Biochemist: The target is cobalt-precorrin 5A hydrolase / precorrin-3B C17-methyltransferase from Bartonella, possibly just one domain of it: MKAKTDMVISSSMPVFVGIGISSSATTGDMEKALEFLEKWNIAVFSTLEGKESNSLILLALQRLAVPLVTFSSEELETMTCFLKNPSDIVFQHKGCHGVAEAAALAASGKGGILLVEKTKIGGLTIAVAG

The starting minibinder is: NKRSAYLERLARRIIDFFLMMNNEELVHKVIKTIVQIFGIEDIKEMFEILKKEGILDSLSEEDRKILFDIFEENLKDIDPDGNGLLALKKIIQ

Predicted complex (target, then binder):
């Protein structure tokens, strides 16, 4: 089946979505983000530890049936510090811009790059890594 | 029903993620989050679906053991009498 229908692109290539949520985020903000995100083959949503009970995160998980991973603030800060190392040619020379970019890159692992940089949608921030 | 369809889609994605990723630490984190969000009955239903569809049987014995061990590590806090974990072991094996 896949070989017969996969004639243009590898749509099975997964991406890693990072989400930052402020206290001002609304259900409408998340609905707009999900309209953008649903076209991707998402391996996981990723965010800051403690957000797994957030009602907007739970909405996203239910809407798209995608698993969630969380990272501690220490893990995300390590990603930021690592990204600011000027000798890391494989990684972009710019530091991460907040939770969404750091979480997306942390989930993608070594060799991951930002495909969609920090994008603000009201009280939400999203980023895509792959 | 809508909940069972949701659990099936999520369960299939978890297995795909488990097989595709060479990052064991990330797999542990995903399963930890699943245990935190879903109750033992939803997790059992996910695995019953995977068994019924033949997906668990398609995994190697080693992969099934690894998967069970990761869930066991994370289920302790929500399964104090061990009955959920025992049922899950029977489904996976």
């Amino acid at each position: 089946m896949k070989a017969k229908t996969d004639m243009v692109i590898s749509s099975s290539m997964p991406v890693f979505v990072g989400i930052g949520i402020s206290s001002s985020a609304t259900t409408g903000d998340m609905e707009k983000a999900l309209e953008f995100l649903e076209k991707w083959n998402i391996a996981v949503f990723s965010t800051l530890e403690g957000k797994e009970s957030n009602s907007l995160i739970l909405l996203a998980l239910q809407r798209l049936a995608v698993p969630l991973v969380t990272f501690s603030s220490e893990e995300l800060e390590t990603m930021t510090c690592f990204l600011k190392n000027p000798s890391d040619i494989v990684f972009q020379h710019k530091g991460c811009h907040g939770v969404a970019e750091a979480a997306a890159l942390a989930a993608s692992g070594k060799g991951g790059i930002l495909l969609v940089e920090k994008t603000k949608i009201g009280g939400l921030t999203i980023a895509v890594a792959g | 029903n809508k909940r069972s369809a949701y659990l099936e889609r999520l369960a299939r994605r978890i297995i795909d993620f488990f097989l595709m990723m060479n990052n064991e630490e990330l797999v542990h984190k995903v399963i930890k989050t699943i245990v935190q969000i879903f109750g033992i009955e939803d997790i059992k239903e996910m695995f019953e679906i995977l068994k019924k569809e033949g997906i668990l049987d398609s995994l190697s014995e080693e992969d099934r053991k690894i998967l069970f061990d990761i869930f066991e590590e994370n289920l302790k806090d929500i399964d104090p009498d061990g009955n959920g974990l025992l049922a899950l072991k029977k489904i996976i094996q």

All structures and binding effects here are computed, not measured.

What is your best estimate: does changing the binder's isoleucine 34 to proline strengthen, weaken or preserve binding?

Structural biologist: It weakens it greatly, by this estimate. Ile34, in helix 2, only grazes the target's Pro67, yet with proline no reliable complex emerges. Proline cannot donate a backbone hydrogen bond, so it probably distorts the helix.

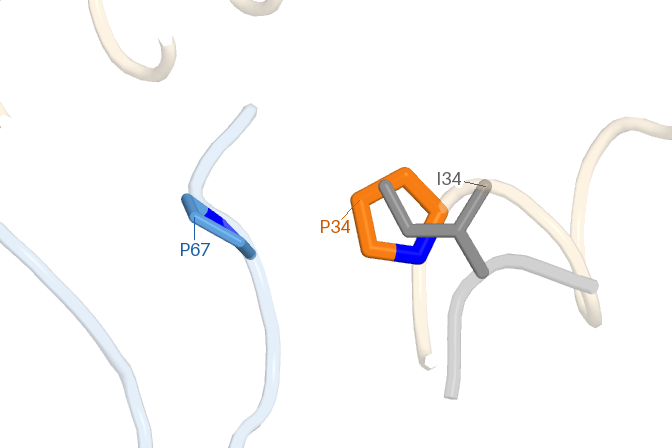
Isoleucine 34 to proline near Pro67, with the old side chain gray, the new one orange and target residues blue. The close-ups each come from a single predicted structure, whose polar contacts are dashed; the text goes by what most predictions agree on, which may be fewer bonds.

Biochemist: Does leucine 26 to phenylalanine leave binding intact?

Structural biologist: No, it impairs predicted binding. Both side chains rest on the target's Val69 and Ala107 from helix 2. Elsewhere some contacts form, but the binder's Met21 leaves the target's Phe16, and its Thr33 loses a hydrogen bond to Leu68. The ring may nudge the helices out of place.

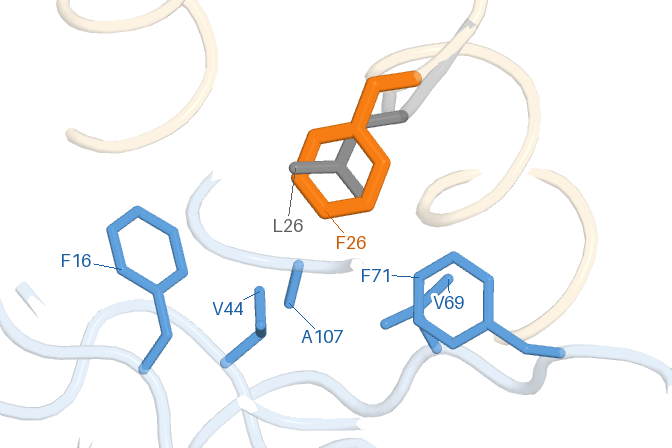
Leucine 26 to phenylalanine, with the target's Val69, Phe71 and Ala107.

Biochemist: Would threonine 33 to isoleucine compromise the binder's hold?

Structural biologist: Yes, severely, in the prediction, which finds no dependable pose. Thr33, in helix 2, touches the target's strand residue Leu68 and hydrogen-bonds to its backbone. Isoleucine has no hydroxyl, so it would presumably leave that backbone group unpartnered.

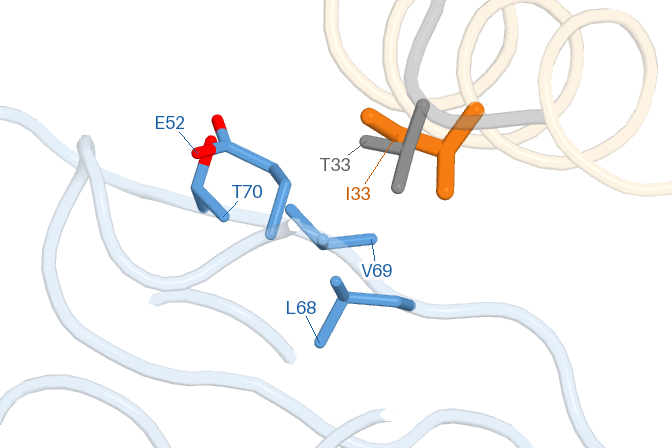
Threonine 33 to isoleucine, with the target's Leu68, Val69 and Thr70.

Biochemist: True or false: lysine 29 to glutamate would favor binding.

Structural biologist: False; it is predicted to disfavor binding strongly, leaving no credible complex. From helix 2, Lys29 lies against the target's Val69 and Phe71, hydrogen-bonds to the Thr70 backbone and forms a salt bridge with Glu75. Glutamate likely turns that attraction into repulsion, especially with the binder's Glu25 already near Glu75.

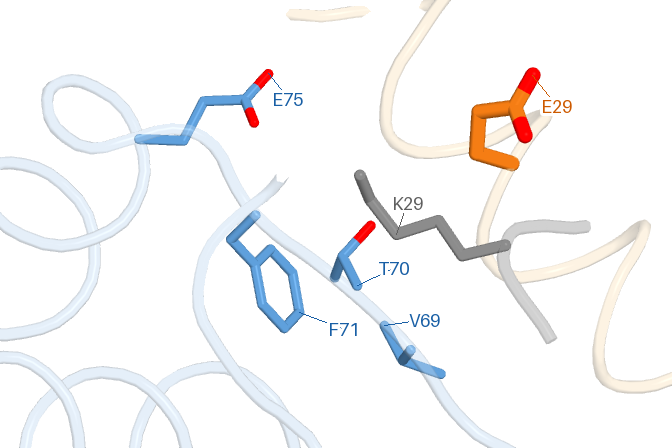
Lysine 29 to glutamate, with the target's Val69, Thr70, Phe71 and Glu75.

Biochemist: Would you expect phenylalanine 17 to tyrosine to help the binder engage?

Structural biologist: Yes, it is expected to help. Phe17, in helix 1, sits against the target's Val44. Tyrosine keeps that contact, adds Phe16 and hydrogen-bonds to the Ala107 backbone, so its hydroxyl seems to anchor a ring that already fits. The binder's Tyr6 and Arg13 also gain backbone hydrogen bonds to the target. This variant becomes the parent.

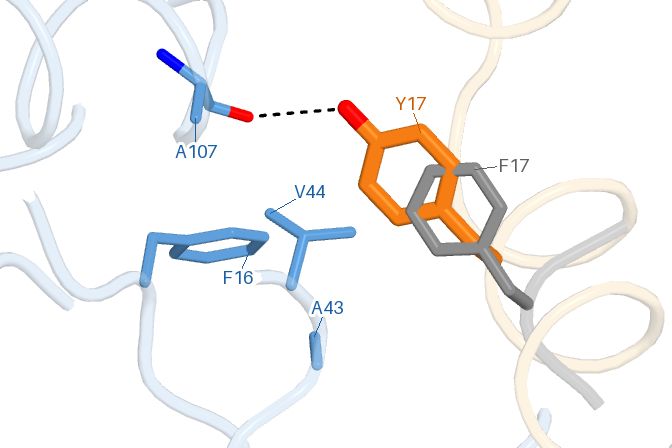
Phenylalanine 17 to tyrosine, with the target's Phe16, Val44 and Ala107.

Biochemist: Does the valine 30 to tyrosine variant bind less or more avidly than this parent?

Structural biologist: Far less avidly, by prediction, with no trustworthy placement on the target. In the parent, Val30 of helix 2 meets the target's Val69. A large, rigid ring with a polar tip probably cannot fit into that spot.

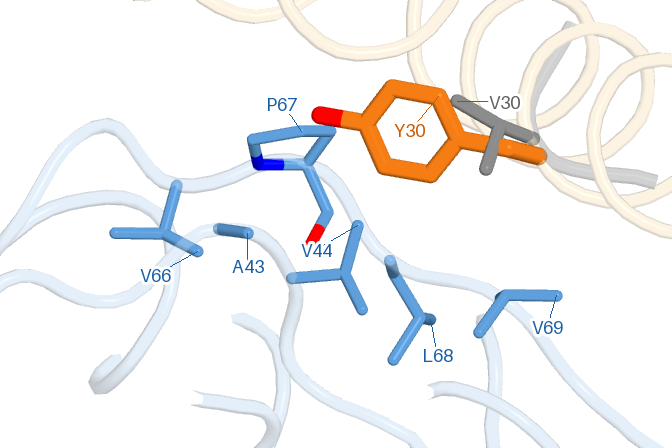
Valine 30 to tyrosine, laid onto the parent's pose, with the target's Val44, Pro67 and Val69.

Biochemist: And valine 30 to methionine: stronger, weaker or unchanged?

Structural biologist: Stronger, by this estimate. Methionine keeps the target's Val69 and also reaches Pro67, while the binder's Tyr17 picks up Val69 and its Met21 picks up Ser108. A flexible nonpolar chain can apparently fill space that valine leaves open and tyrosine cannot use. This is the new parent, carrying Tyr17 and Met30.

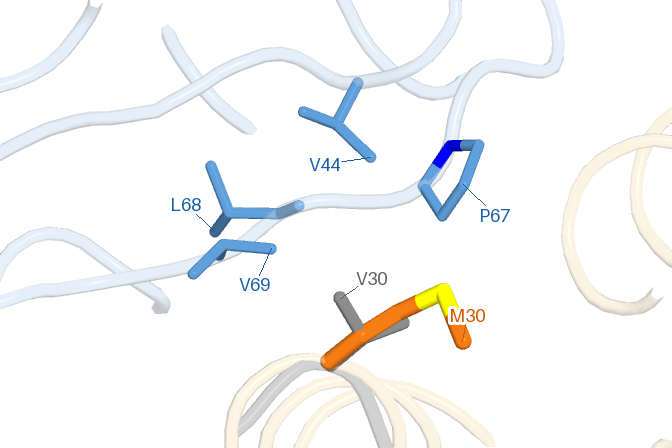
Valine 30 to methionine, with the target's Pro67 and Val69.

Biochemist: Does binding survive serine 58 to asparagine?

Structural biologist: Yes, predicted binding is essentially untouched. The position lies in a binder loop, and neither of these small polar residues makes lasting contact with the target. The parent keeps its serine.

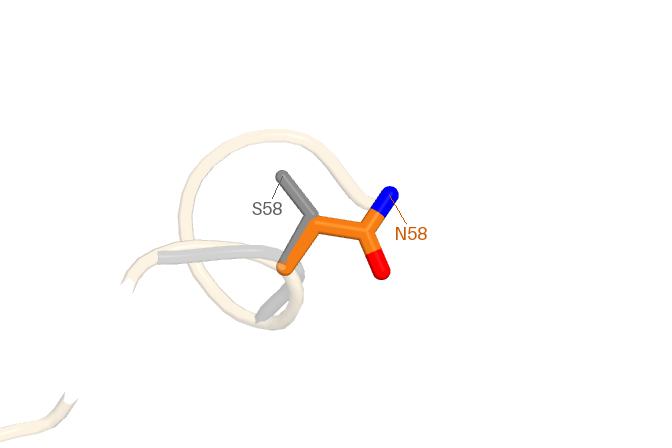
Serine 58 to asparagine, with no target residue close enough to draw.

Biochemist: Is tyrosine 17 to arginine likely to loosen the hold?

Structural biologist: Yes, the modelled hold is much looser. Arginine touches the target's Ala43 and hydrogen-bonds to the backbone of Ile42 and Ala43, but gives up tyrosine's contacts with Phe16, Val44, Val69 and Ala107. The binder's Met20 and Met21 also come off Phe16. New polar bonds seem a poor exchange for a ring on that hydrophobic patch.

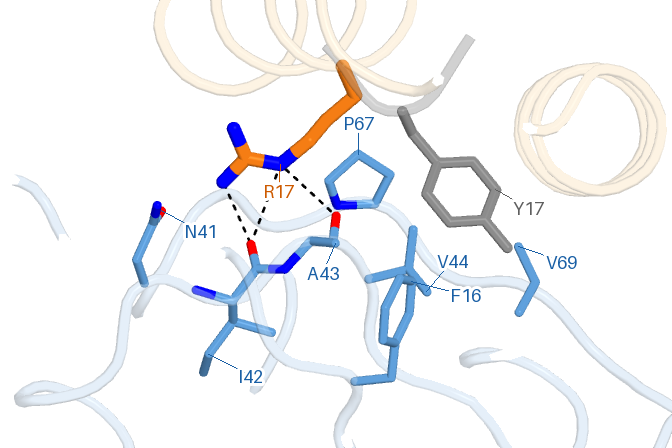
Tyrosine 17 to arginine, with the target's Phe16, Ile42, Ala43 and Val44.

Biochemist: True or false: threonine 33 to asparagine would improve on the parent.

Structural biologist: False; computed binding is about the same. Asparagine keeps both the contact with the target's Leu68 and the bond to its backbone, which may be why it is tolerated where isoleucine is not. It adds a hydrogen bond to the target's Thr70, while the binder's Tyr6 loses its bond to Leu61. Threonine stays.

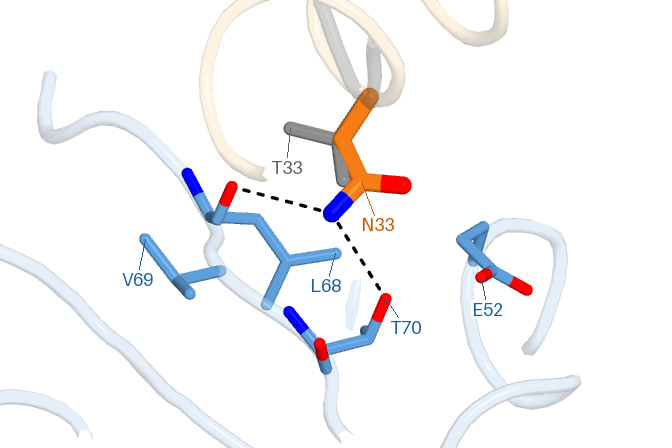
Threonine 33 to asparagine, with the target's Leu68 and Thr70.

Biochemist: Should methionine 21 to lysine help engagement?

Structural biologist: No, it is predicted to hinder it badly. Met21, in helix 1, covers the target's Phe16 and Ser108, whereas lysine settles on nothing. The binder's Tyr17 loses Phe16 too. A charged tip is probably unwelcome on that aromatic surface.

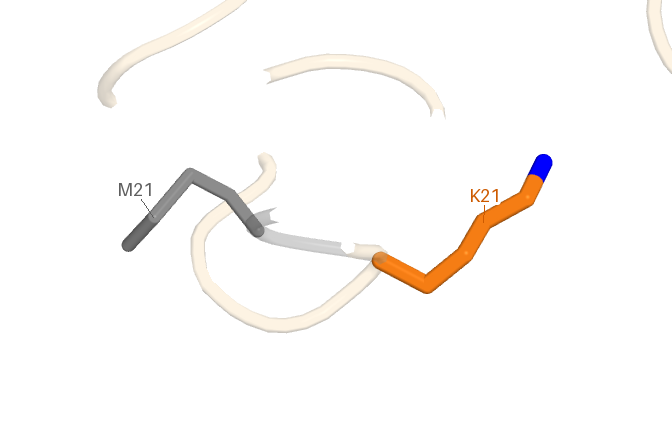
Methionine 21 to lysine, with the old binder laid onto the new pose and no target residue close enough to draw.

Biochemist: With tyrosine 17 to methionine, is binding less or more avid?

Structural biologist: Less avid, in the model. Methionine touches only the target's Ala43, abandoning Phe16, Val44, Val69 and the hydrogen bond to Ala107. It costs less than arginine, but being nonpolar appears insufficient here: only the aromatic residues tried reach Val44.

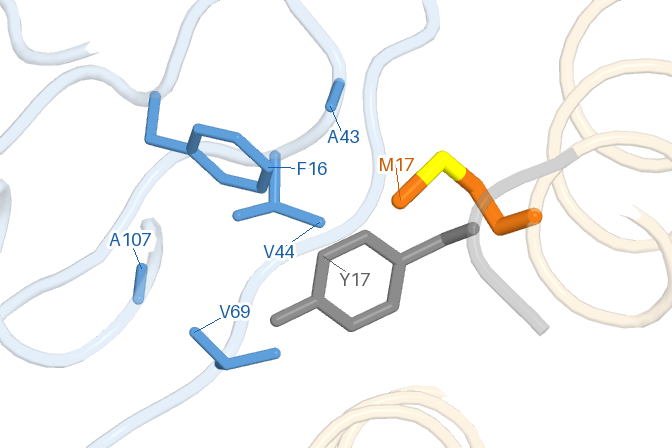
Tyrosine 17 to methionine, with the target's Phe16, Ala43, Val44 and Ala107.

Biochemist: Would you estimate that leucine 10 to tyrosine strengthens, weakens or preserves binding?

Structural biologist: It weakens it, by this estimate. Leu10, in helix 1, rests on the target's Val66 and Pro67. Tyrosine keeps both, adds Leu61 and Ala65, and hydrogen-bonds to the Leu61 backbone. However, the binder's Tyr6 loses its own bond there, so the tyrosines may compete. The contacts alone do not fully explain the decline.

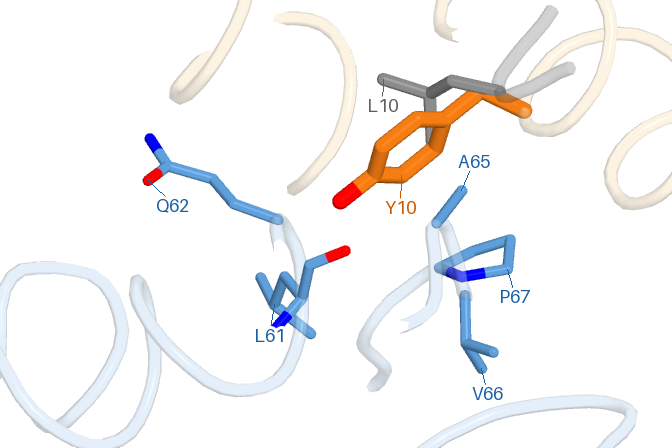
Leucine 10 to tyrosine, with the target's Leu61, Ala65, Val66 and Pro67.

Biochemist: Does arginine 13 to phenylalanine leave binding intact?

Structural biologist: No, predicted binding suffers so heavily that no convincing pose remains. From helix 1, Arg13 lies along the target's Val66 and Pro67 and hydrogen-bonds to the backbone of Leu64 and Ala65, where a target helix ends. Helix ends like this expose carbonyls that suit arginine's positive tip, and phenylalanine has nothing to donate to them.

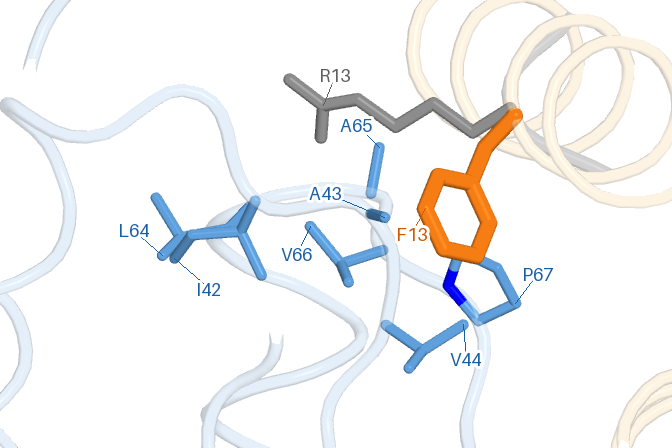
Arginine 13 to phenylalanine, laid onto the parent's pose, with the target's Leu64, Ala65, Val66 and Pro67.

Biochemist: Would tyrosine 6 to isoleucine compromise the hold?

Structural biologist: Yes, the computed loss is large. Tyr6, early in helix 1, leans on the target's Gln62 and Ala65 and hydrogen-bonds to the Leu61 backbone. Isoleucine retains only Gln62. The ring's reach may matter as well as its hydroxyl, since the asparagine 33 variant loses that bond without an overall penalty.

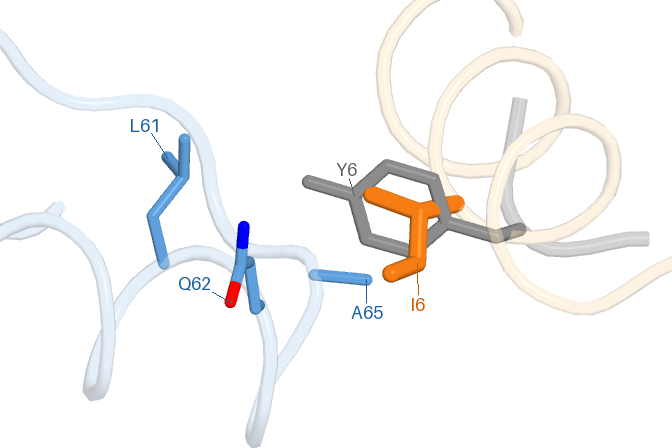
Tyrosine 6 to isoleucine, with the target's Leu61, Gln62 and Ala65.

Biochemist: True or false: methionine 30 to proline would favor binding.

Structural biologist: False; the prediction turns sharply against it. Proline still touches the target's Val69 but loses Pro67, and the binder's Met21 slips off Ser108. Valine at this position also misses Pro67 in the Tyr17 design, so strain from proline within helix 2 probably adds to the damage.

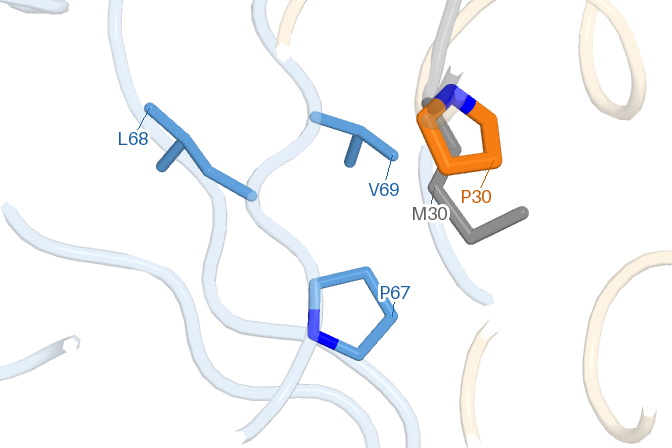
Methionine 30 to proline, with the target's Pro67 and Val69.

Biochemist: Do you expect leucine 26 to methionine to aid engagement?

Structural biologist: No, it is expected to hinder it greatly. In the present parent, Leu26 contacts the target's Phe71. Methionine keeps that and adds Ala107, but the binder's Tyr17 loses both its bond to Ala107 and its contact with Phe16, and Met21 loses Ser108. As with phenylalanine, a longer side chain here seems to unsettle its neighbors.

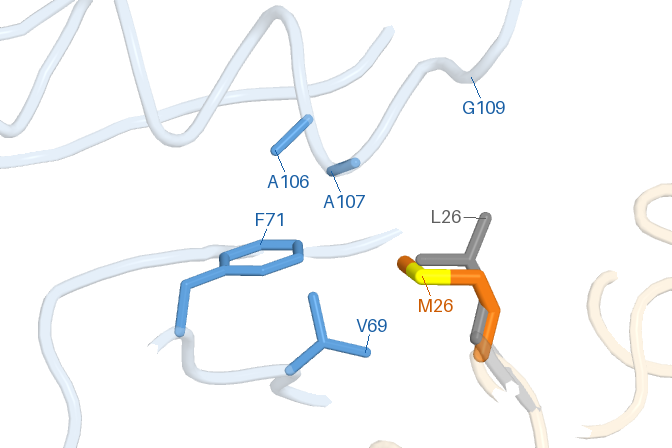
Leucine 26 to methionine, with the target's Phe71 and Ala107.

Biochemist: Does the lysine 29 to glutamine variant bind less or more avidly than the parent?

Structural biologist: Less avidly, as modelled. Glutamine stays on the target's Phe71 but loses Val69 and the salt bridge with Glu75. The neutral residue costs less than glutamate does in the starting design, which fits a preference for positive charge here.

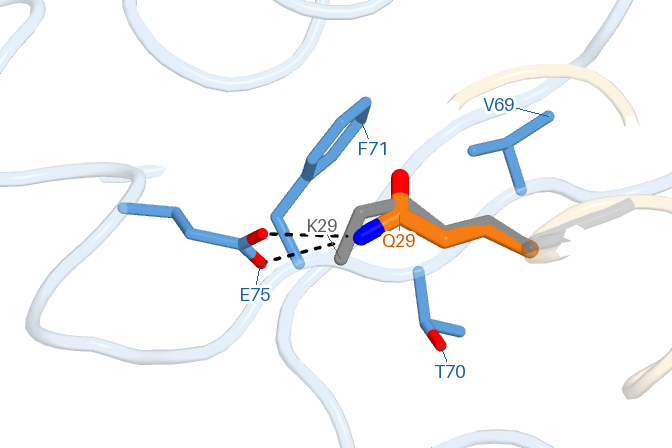
Lysine 29 to glutamine, with the target's Val69, Phe71 and Glu75.

Biochemist: What is your estimate for threonine 33 to methionine: stronger, weaker or unchanged?

Structural biologist: Much weaker, by this estimate. Methionine touches the target's Leu68 and Glu52 but loses the backbone hydrogen bond, and the binder's Ile37 comes away from the target's Leu58. Both nonpolar replacements fare badly while asparagine is tolerated, suggesting that this position needs a small polar side chain.

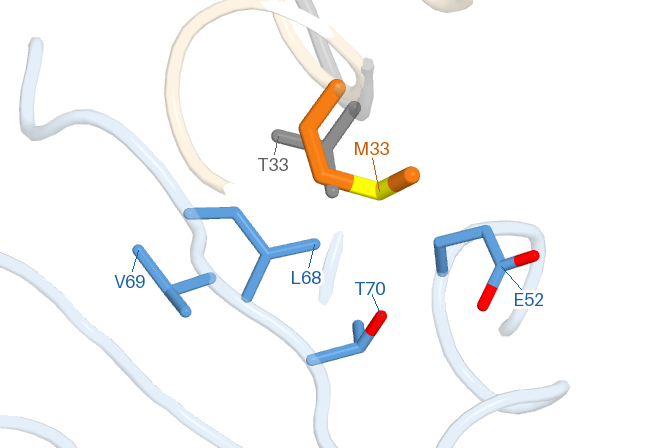
Threonine 33 to methionine, with the target's Glu52 and Leu68.

Biochemist: Which design is best overall?

Structural biologist: The one combining phenylalanine 17 to tyrosine with valine 30 to methionine. It is predicted to bind far better than the start, with a confidently modelled interface. Its sequence is: NKRSAYLERLARRIIDYFLMMNNEELVHKMIKTIVQIFGIEDIKEMFEILKKEGILDSLSEEDRKILFDIFEENLKDIDPDGNGLLALKKIIQ

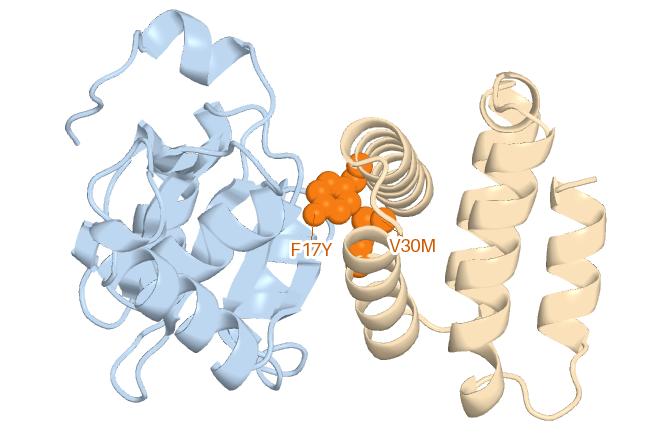
The whole final complex, with the target pale blue, the binder pale orange and the side chains that differ from the start as orange spheres.

Biochemist: What does this target want from a binder?

Structural biologist: The predictions favor two helices covering the hydrophobic surface around the target's Phe16, Val44, Pro67 and Val69, held by hydrogen bonds to exposed backbone.

On the binder's helix 1, they favor tyrosine at 17, with its ring on that surface and its hydroxyl toward Ala107. Methionine at 21 covers Phe16, and leucine at 10 rests on Val66 and Pro67. Tyrosine at 6 and arginine at 13 engage the end of the target helix, from Leu61 to Ala65.

On helix 2, they favor leucine at 26, a flexible nonpolar methionine at 30, a positive lysine at 29 facing Glu75, and threonine or asparagine at 33 for the Leu68 backbone.

They disfavor proline within helix 2, large rings at 10, 26 or 30, methionine at 17 or 26, positive charge at 17 or 21, loss of the positive charge at 29, and nonpolar replacements at 6, 13 or 33. A side chain that gains contacts of its own can still lower predicted binding, apparently by displacing its neighbors.